The target was acylphosphatase from Synchytrium.

Target sequence: METASSSSSSSSSANASTKPLWTVSYQIHGKVQGVFFRKYTCHKGQTLGINGYVKNHDNGWVEGIAQGPKSQVEAFKKWISSEGSPKSRIDSFHWSNEGLIDKLEHQAFSIKD

Starting minibinder: SMTLAEYLREIKRHPELGTKPLEELAFMLAGAVKFPELGERFSEERIDRFFAAFERAVDRQDDEAMLRILEEIIEGLEQ

The predicted pose of the binder on its target:
Amino acid sequence: METASSSSSSSSSANASTKPLWTVSYQIHGKVQGVFFRKYTCHKGQTLGINGYVKNHDNGWVEGIAQGPKSQVEAFKKWISSEGSPKSRIDSFHWSNEGLIDKLEHQAFSIKD
Amino acid sequence: SMTLAEYLREIKRHPELGTKPLEELAFMLAGAVKFPELGERFSEERIDRFFAAFERAVDRQDDEAMLRILEEIIEGLEQ
Repeated sequence: METASSSSSSSSSANASTKPLWTVSYQIHGKVQGVFFRKYTCHKGQTLGINGYVKNHDNGWVEGIAQGPKSQVEAFKKWISSEGSPKSRIDSFHWSNEGLIDKLEHQAFSIKD
Repeated sequence: SMTLAEYLREIKRHPELGTKPLEELAFMLAGAVKFPELGERFSEERIDRFFAAFERAVDRQDDEAMLRILEEIIEGLEQ
């Protein structure tokens, strides 16, 4: 029988570093091509101060990566999954490769295509 | 107050600006402010075709295509 009475599972030393950076990969399905979705997404990412990219997929969805402070990436996730561009209709979305990162992997938020 | 057609015609008067004003126009037309005049003159399907063509023209930096699409919109608004 173990008698560990003072064990700490907190990662307080990790909290002493620079502000945490978050990454997420995304796919957005619906009426999301031909409606300036990429341009609005790029503007939103730049306004939020996050980095990454957005692109059209040949099969009809929009996809990309968003990286930056976690609160800003969460705001981006909420916007891109619920609002999008004015003429868009968002039917479904998917997040992947989501978590903490040590440094940004993109220098700006840009449109790829 | 200015009609959508008058606004678009004013934008066309700035050809010296190249593609950037036309890209901004496309952004505004697809944009945060709905233009009810479009729905009064065009079917939803035709509006969708206009914006898809505009987006392709912006992607290709095709000023002539952007101007042709803009003229079609203006002509339909003025009929």

All structures and binding effects described here came from computation, and none was measured.

## Step 1: Position 31

The edit was G to E at position 31, in the binder's second helix, where the glycine backbone had hydrogen-bonded to target Y40. It brought a large improvement in predicted binding, and this design became the reference, the best so far. E31 also hydrogen-bonded to Y40, while binder A26, F27 and A30 gained contacts with target K39, H43 and Y40, respectively. A polar residue in place of flexible glycine may have seated the helix better.

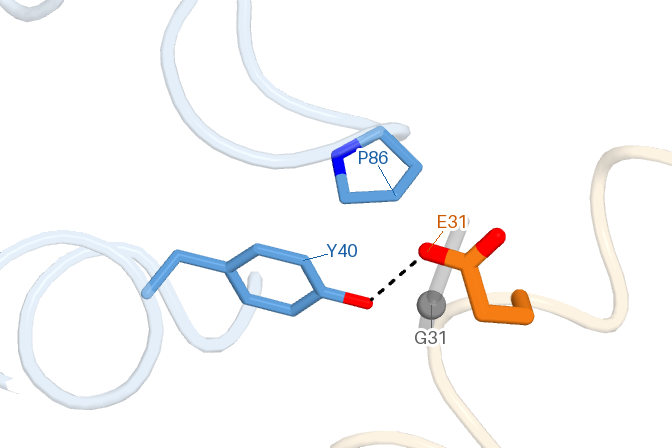
G to E at position 31, with the old residue in gray, the new side chain in orange, and target Y40 and P86 in blue. Each close-up shows one of several predicted models, with close polar atoms joined by dashes; the description keeps to bonds found in a majority of the models.

## Step 2: Position 73

I to T at position 73 changed a fifth-helix residue with no lasting target contact. The variant's computed standing was far below the reference. T73 made no steady contact either, but the interface shifted: among other changes, binder E44 lost its salt bridge to target K31, and binder K34 reached target P86. The smaller, polar side chain may have disturbed the binder's own packing.

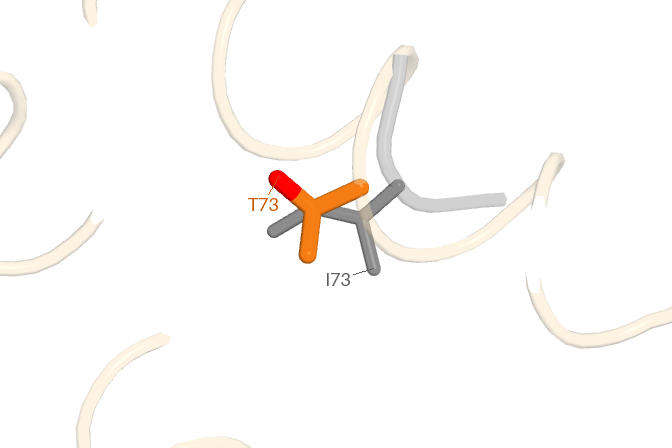
I to T at position 73, with the old binder overlaid on the new pose and no target residue near enough to draw.

## Step 3: Position 30

A to L at position 30 enlarged a side chain that lay against target F36 and Y40. With leucine in place, the binder appeared in the prediction to fall far short of the reference. L30 touched both rings, but binder F27, E31 and E44 lost their links to target H43, Y40 and K31, respectively. The extra bulk probably pushed the surfaces apart.

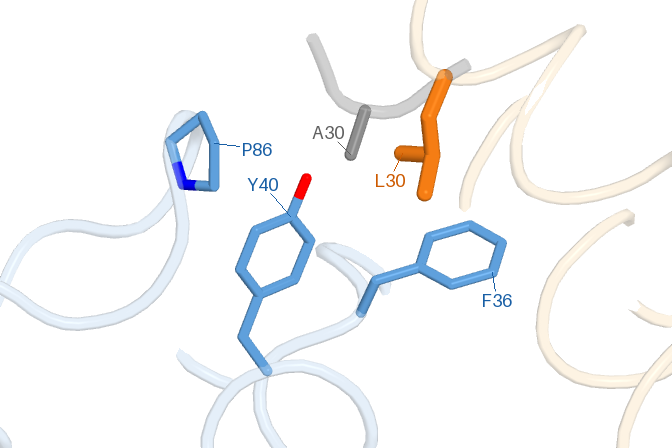
A to L at position 30, with target F36, Y40 and P86.

## Step 4: Position 27

F to W at position 27 replaced a ring resting on target K39, Y40 and H43. Introducing tryptophan lowered predicted binding. W27 kept the same partners, but binder A26 left target F36 and binder I47 left target K87, suggesting that the larger ring fitted at the expense of packing elsewhere.

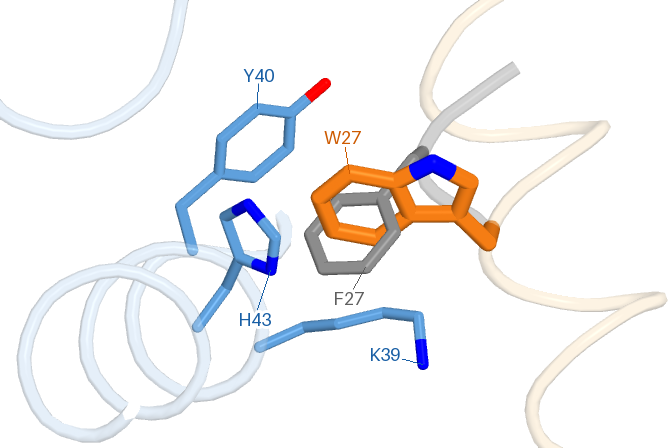
F to W at position 27, with target K39, Y40 and H43.

## Step 5: Positions 31, 44 and 51

This step combined E to R at position 31, E to K at position 44 and F to L at position 51. The old residues had, respectively, hydrogen-bonded to target Y40, formed a salt bridge with target K31, and lain against target F36 and K87. When binding was computed, the result was a large loss relative to the reference. No reliable bound arrangement emerged. Repulsion between binder K44 and target K31 was plausible, but the edits' effects could not be separated.

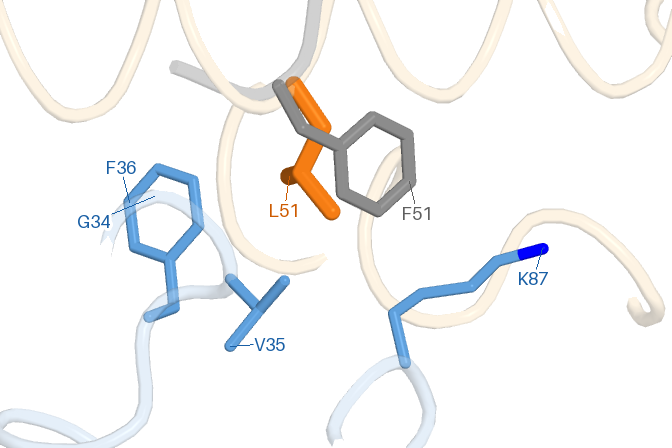
F to L at position 51, with target G34, V35, F36 and K87.

## Step 6: Position 26

A to S at position 26 added a hydroxyl to a residue touching target F36 and K39. With serine included, predicted binding tracked the reference closely, and alanine was retained. S26 touched F36 but no longer K39, and was probably small enough to fit the same space.

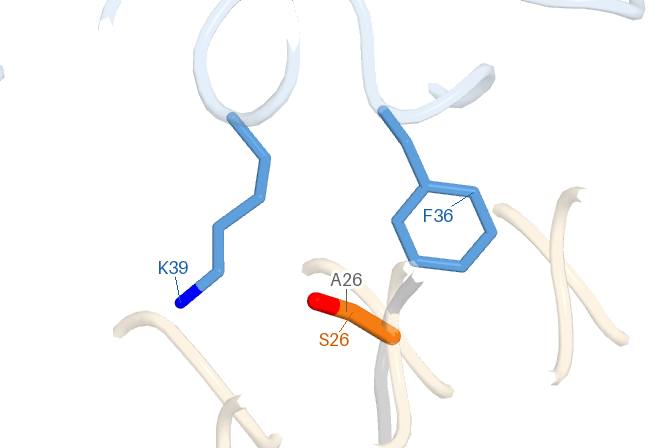
A to S at position 26, with target F36 and K39.

## Step 7: Position 47

I to Y at position 47 altered a fourth-helix residue that leaned on target K87. What followed was a steep decline in predicted binding. The binder could not be placed with confidence; perhaps the long aromatic side chain did not fit where isoleucine had.

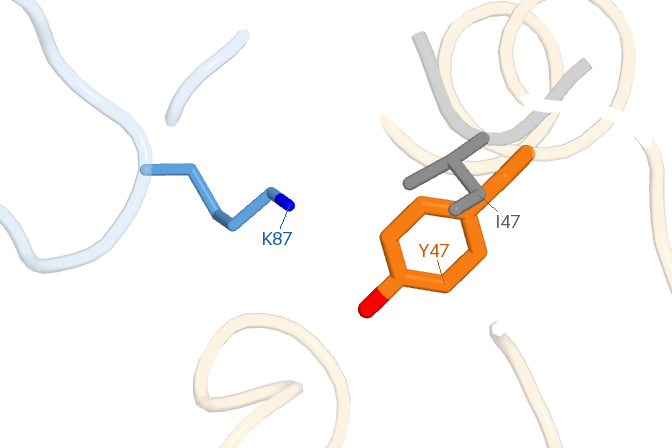
I to Y at position 47, with target K87.

## Step 8: Position 47 again

I to P at position 47 replaced the same neighbour of target K87. Against the reference, the variant was predicted to underperform badly. Its position on the target was uncertain. Proline lacks a backbone amide hydrogen and may have distorted the helix.

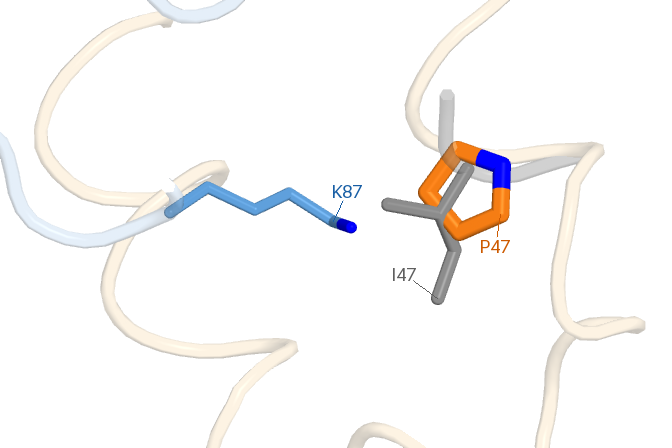
I to P at position 47, overlaid on the earlier pose, with target K87.

## Step 9: Position 31 again

E to L at position 31 exchanged a hydrogen-bonding partner of target Y40 for a hydrocarbon side chain. With this edit, the modelled binder appeared far weaker than the reference. No dependable pose was found. Because leucine favors helices, the result suggested that this site needed polarity as well as helical stability.

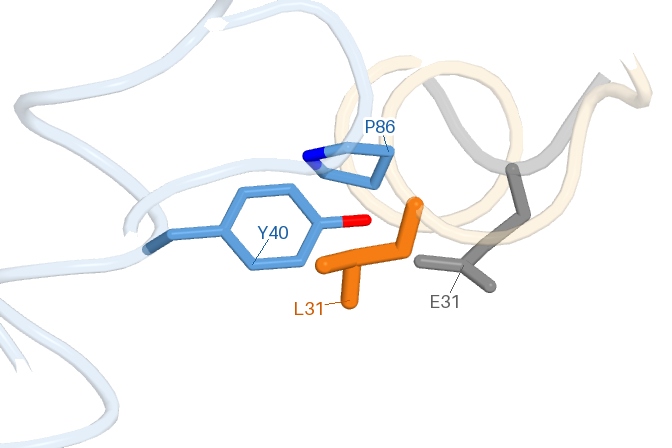
E to L at position 31, overlaid on the earlier pose, with target Y40 and P86.

## Step 10: Positions 27, 55 and 58

The edits were F to Y at position 27, E to A at position 55 and V to T at position 58. Binder F27 had touched target K39, Y40 and H43, and binder V58 had touched K39. Binder E55 had lain against target G34 and F36, hydrogen-bonded to their backbone and formed a salt bridge with target R38. Introducing the set sharply lowered predicted binding. The complex was poorly defined. Removal of the E55 carboxylate was a likely contributor, though this step did not isolate it.

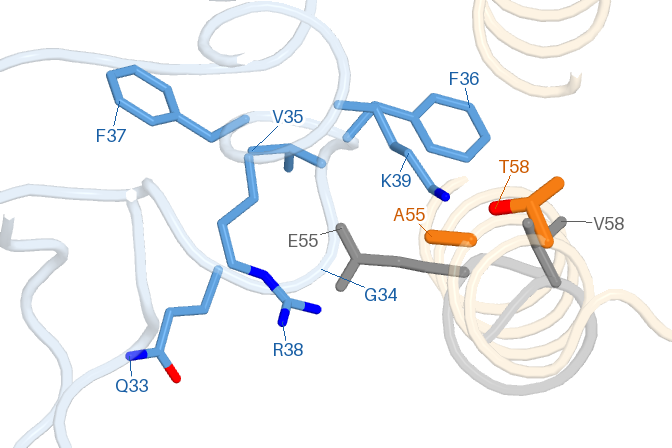
E to A at position 55 and V to T at position 58, with target Q33 through K39.

## Step 11: Positions 26, 27 and 55

A to V at position 26, F to M at position 27 and E to I at position 55 changed residues that together contacted target G34, F36, R38, K39, Y40 and H43. The computed result was a heavy loss relative to the reference. No trustworthy pose remained to show whether crowding, the missing ring or the missing charge was responsible.

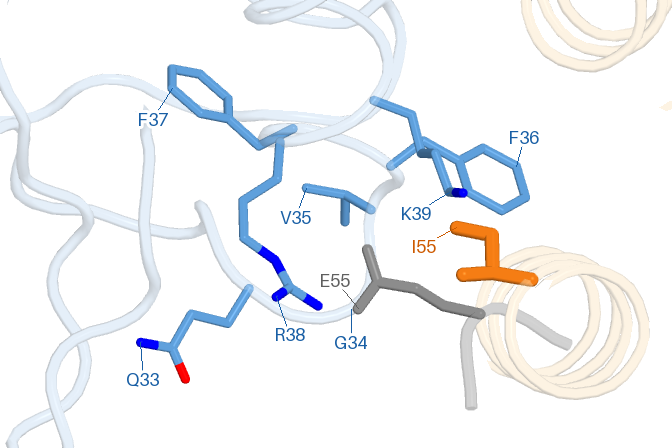
E to I at position 55, with target Q33 through K39.

## Step 12: Position 55

E to H at position 55 changed only the glutamate that engaged target G34, F36 and R38. With histidine included, the binder was predicted to trail the reference by a wide margin. Its placement was unresolved. A mostly neutral ring probably could not replace a carboxylate, which suits both backbone amides and arginine.

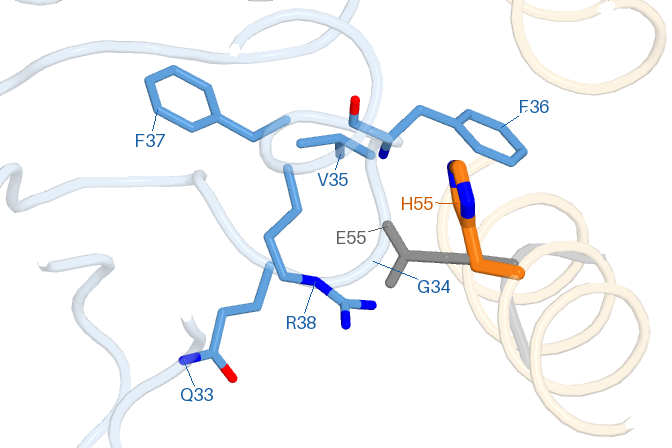
E to H at position 55, overlaid on the earlier pose, with target Q33 through R38.

## Step 13: Position 29

L to D at position 29 put a charge on a residue that only grazed target F36. The edit produced a large decline in predicted binding. No convincing complex was obtained. Aspartate may have been costly to bury beside an aromatic ring, or may have weakened the helix.

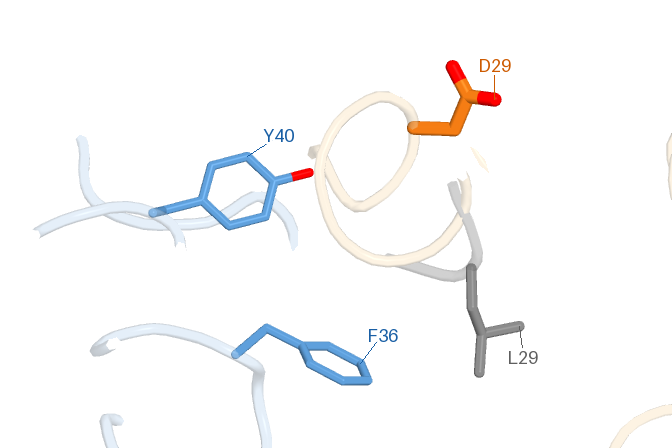
L to D at position 29, overlaid on the earlier pose, with target F36 and Y40.

## Step 14: Position 29 again

L to F at position 29 replaced the same leucine at the fringe of target F36. In predicted binding, the variant far outperformed the reference and took its place, carrying E31 and F29 forward. F29 now packed against F36, its broader ring apparently filling space that leucine had scarcely reached.

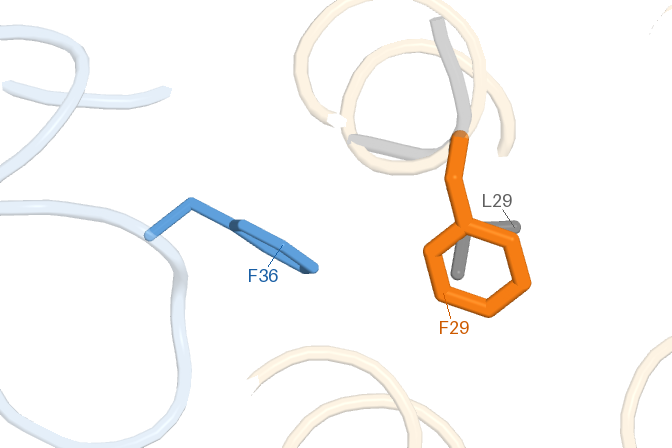
L to F at position 29, with target F36.

## Step 15: Position 31 revisited

E to H at position 31 again replaced the glutamate hydrogen-bonded to target Y40. With histidine in place, the modelled binder appeared roughly to match the reference, which kept E31. H31 only brushed Y40, so the hydrogen bond itself seemed dispensable when another suitable polar residue filled the site.

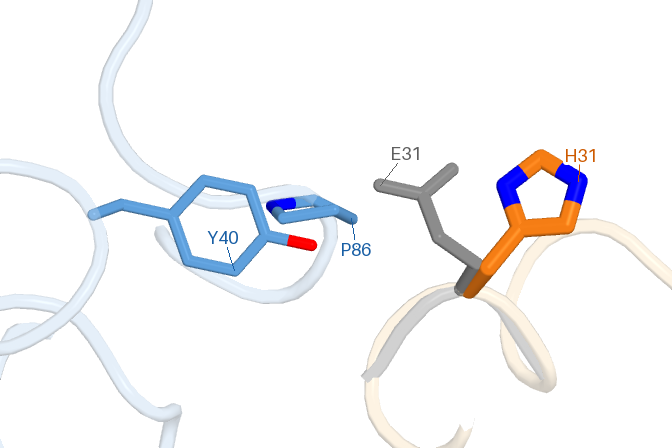
E to H at position 31, with target Y40 and P86.

## Step 16: Position 55 again

E to S at position 55 shortened the side chain that bonded to target R38 and the backbone of target G34 and F36. Introducing serine greatly lowered predicted binding. S55 still touched G34 and F36, but without those hydrogen bonds or the salt bridge. Binder E44, A52 and D59 also lost polar links to target K31, G34 and K39, respectively. Glutamate's reach and charge probably anchored the whole fourth helix.

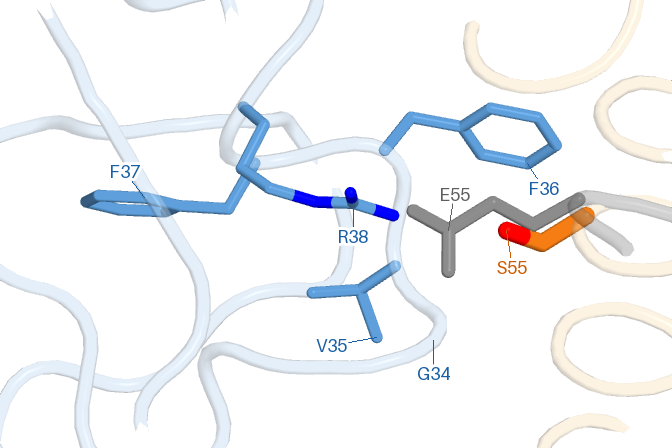
E to S at position 55, with target G34 through R38.

## Step 17: Positions 15, 21 and 51

The edits were P to V at position 15 in the first helix, P to T at position 21 in a loop, and F to Y at position 51. Neither proline had steadily contacted the target, whereas F51 had lain against target F36 and K87. Computed binding showed a gain over the reference, and all three edits were kept. Y51 retained the same partners, V15 and T21 made no lasting contact, and binder A30 newly touched target P86. These contacts did not clearly explain the gain, and no single edit could be credited.

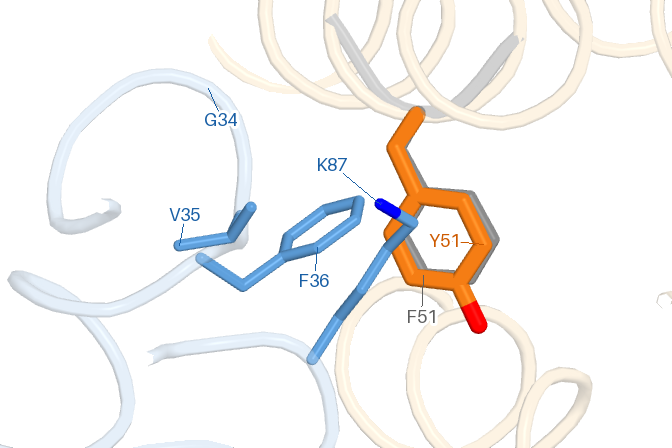
F to Y at position 51, with target G34, V35, F36 and K87.

## The resulting design

The best design came from step 17 and carried V15, T21, F29, E31 and Y51. It was predicted to bind far better than the start, with a confidently modelled interface.

Final sequence: SMTLAEYLREIKRHVELGTKTLEELAFMFAEAVKFPELGERFSEERIDRFYAAFERAVDRQDDEAMLRILEEIIEGLEQ

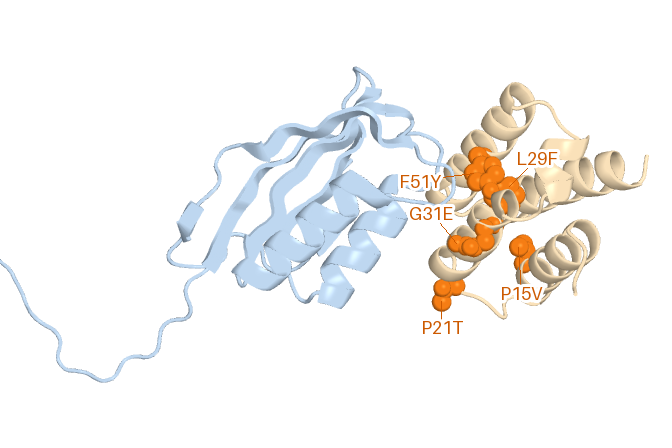
The final complex, with the target in pale blue, the binder in pale orange and side chains that differ from the start as orange spheres.

The predictions favored a close hydrophobic fit around target F36 and Y40. On the binder's second helix, that meant small residues at 26 and 30, phenylalanines at 27 and 29, and polar glutamate or histidine at 31. On the fourth helix, they favored isoleucine at 47 and an aromatic ring at 51 beside target K87, and especially glutamate at 55 to engage target R38 and the backbone of target G34 and F36. Binder E44, D48 and D59 complemented the positive charges of target K31, K87, R38 and K39.

The predictions disfavored extra bulk at binder positions 27, 30 and 47, proline at 47, aspartate at 29, glycine or leucine at 31, and every tested replacement of E55. They also favored keeping hydrophobic I73, even though it made no steady contact with the target.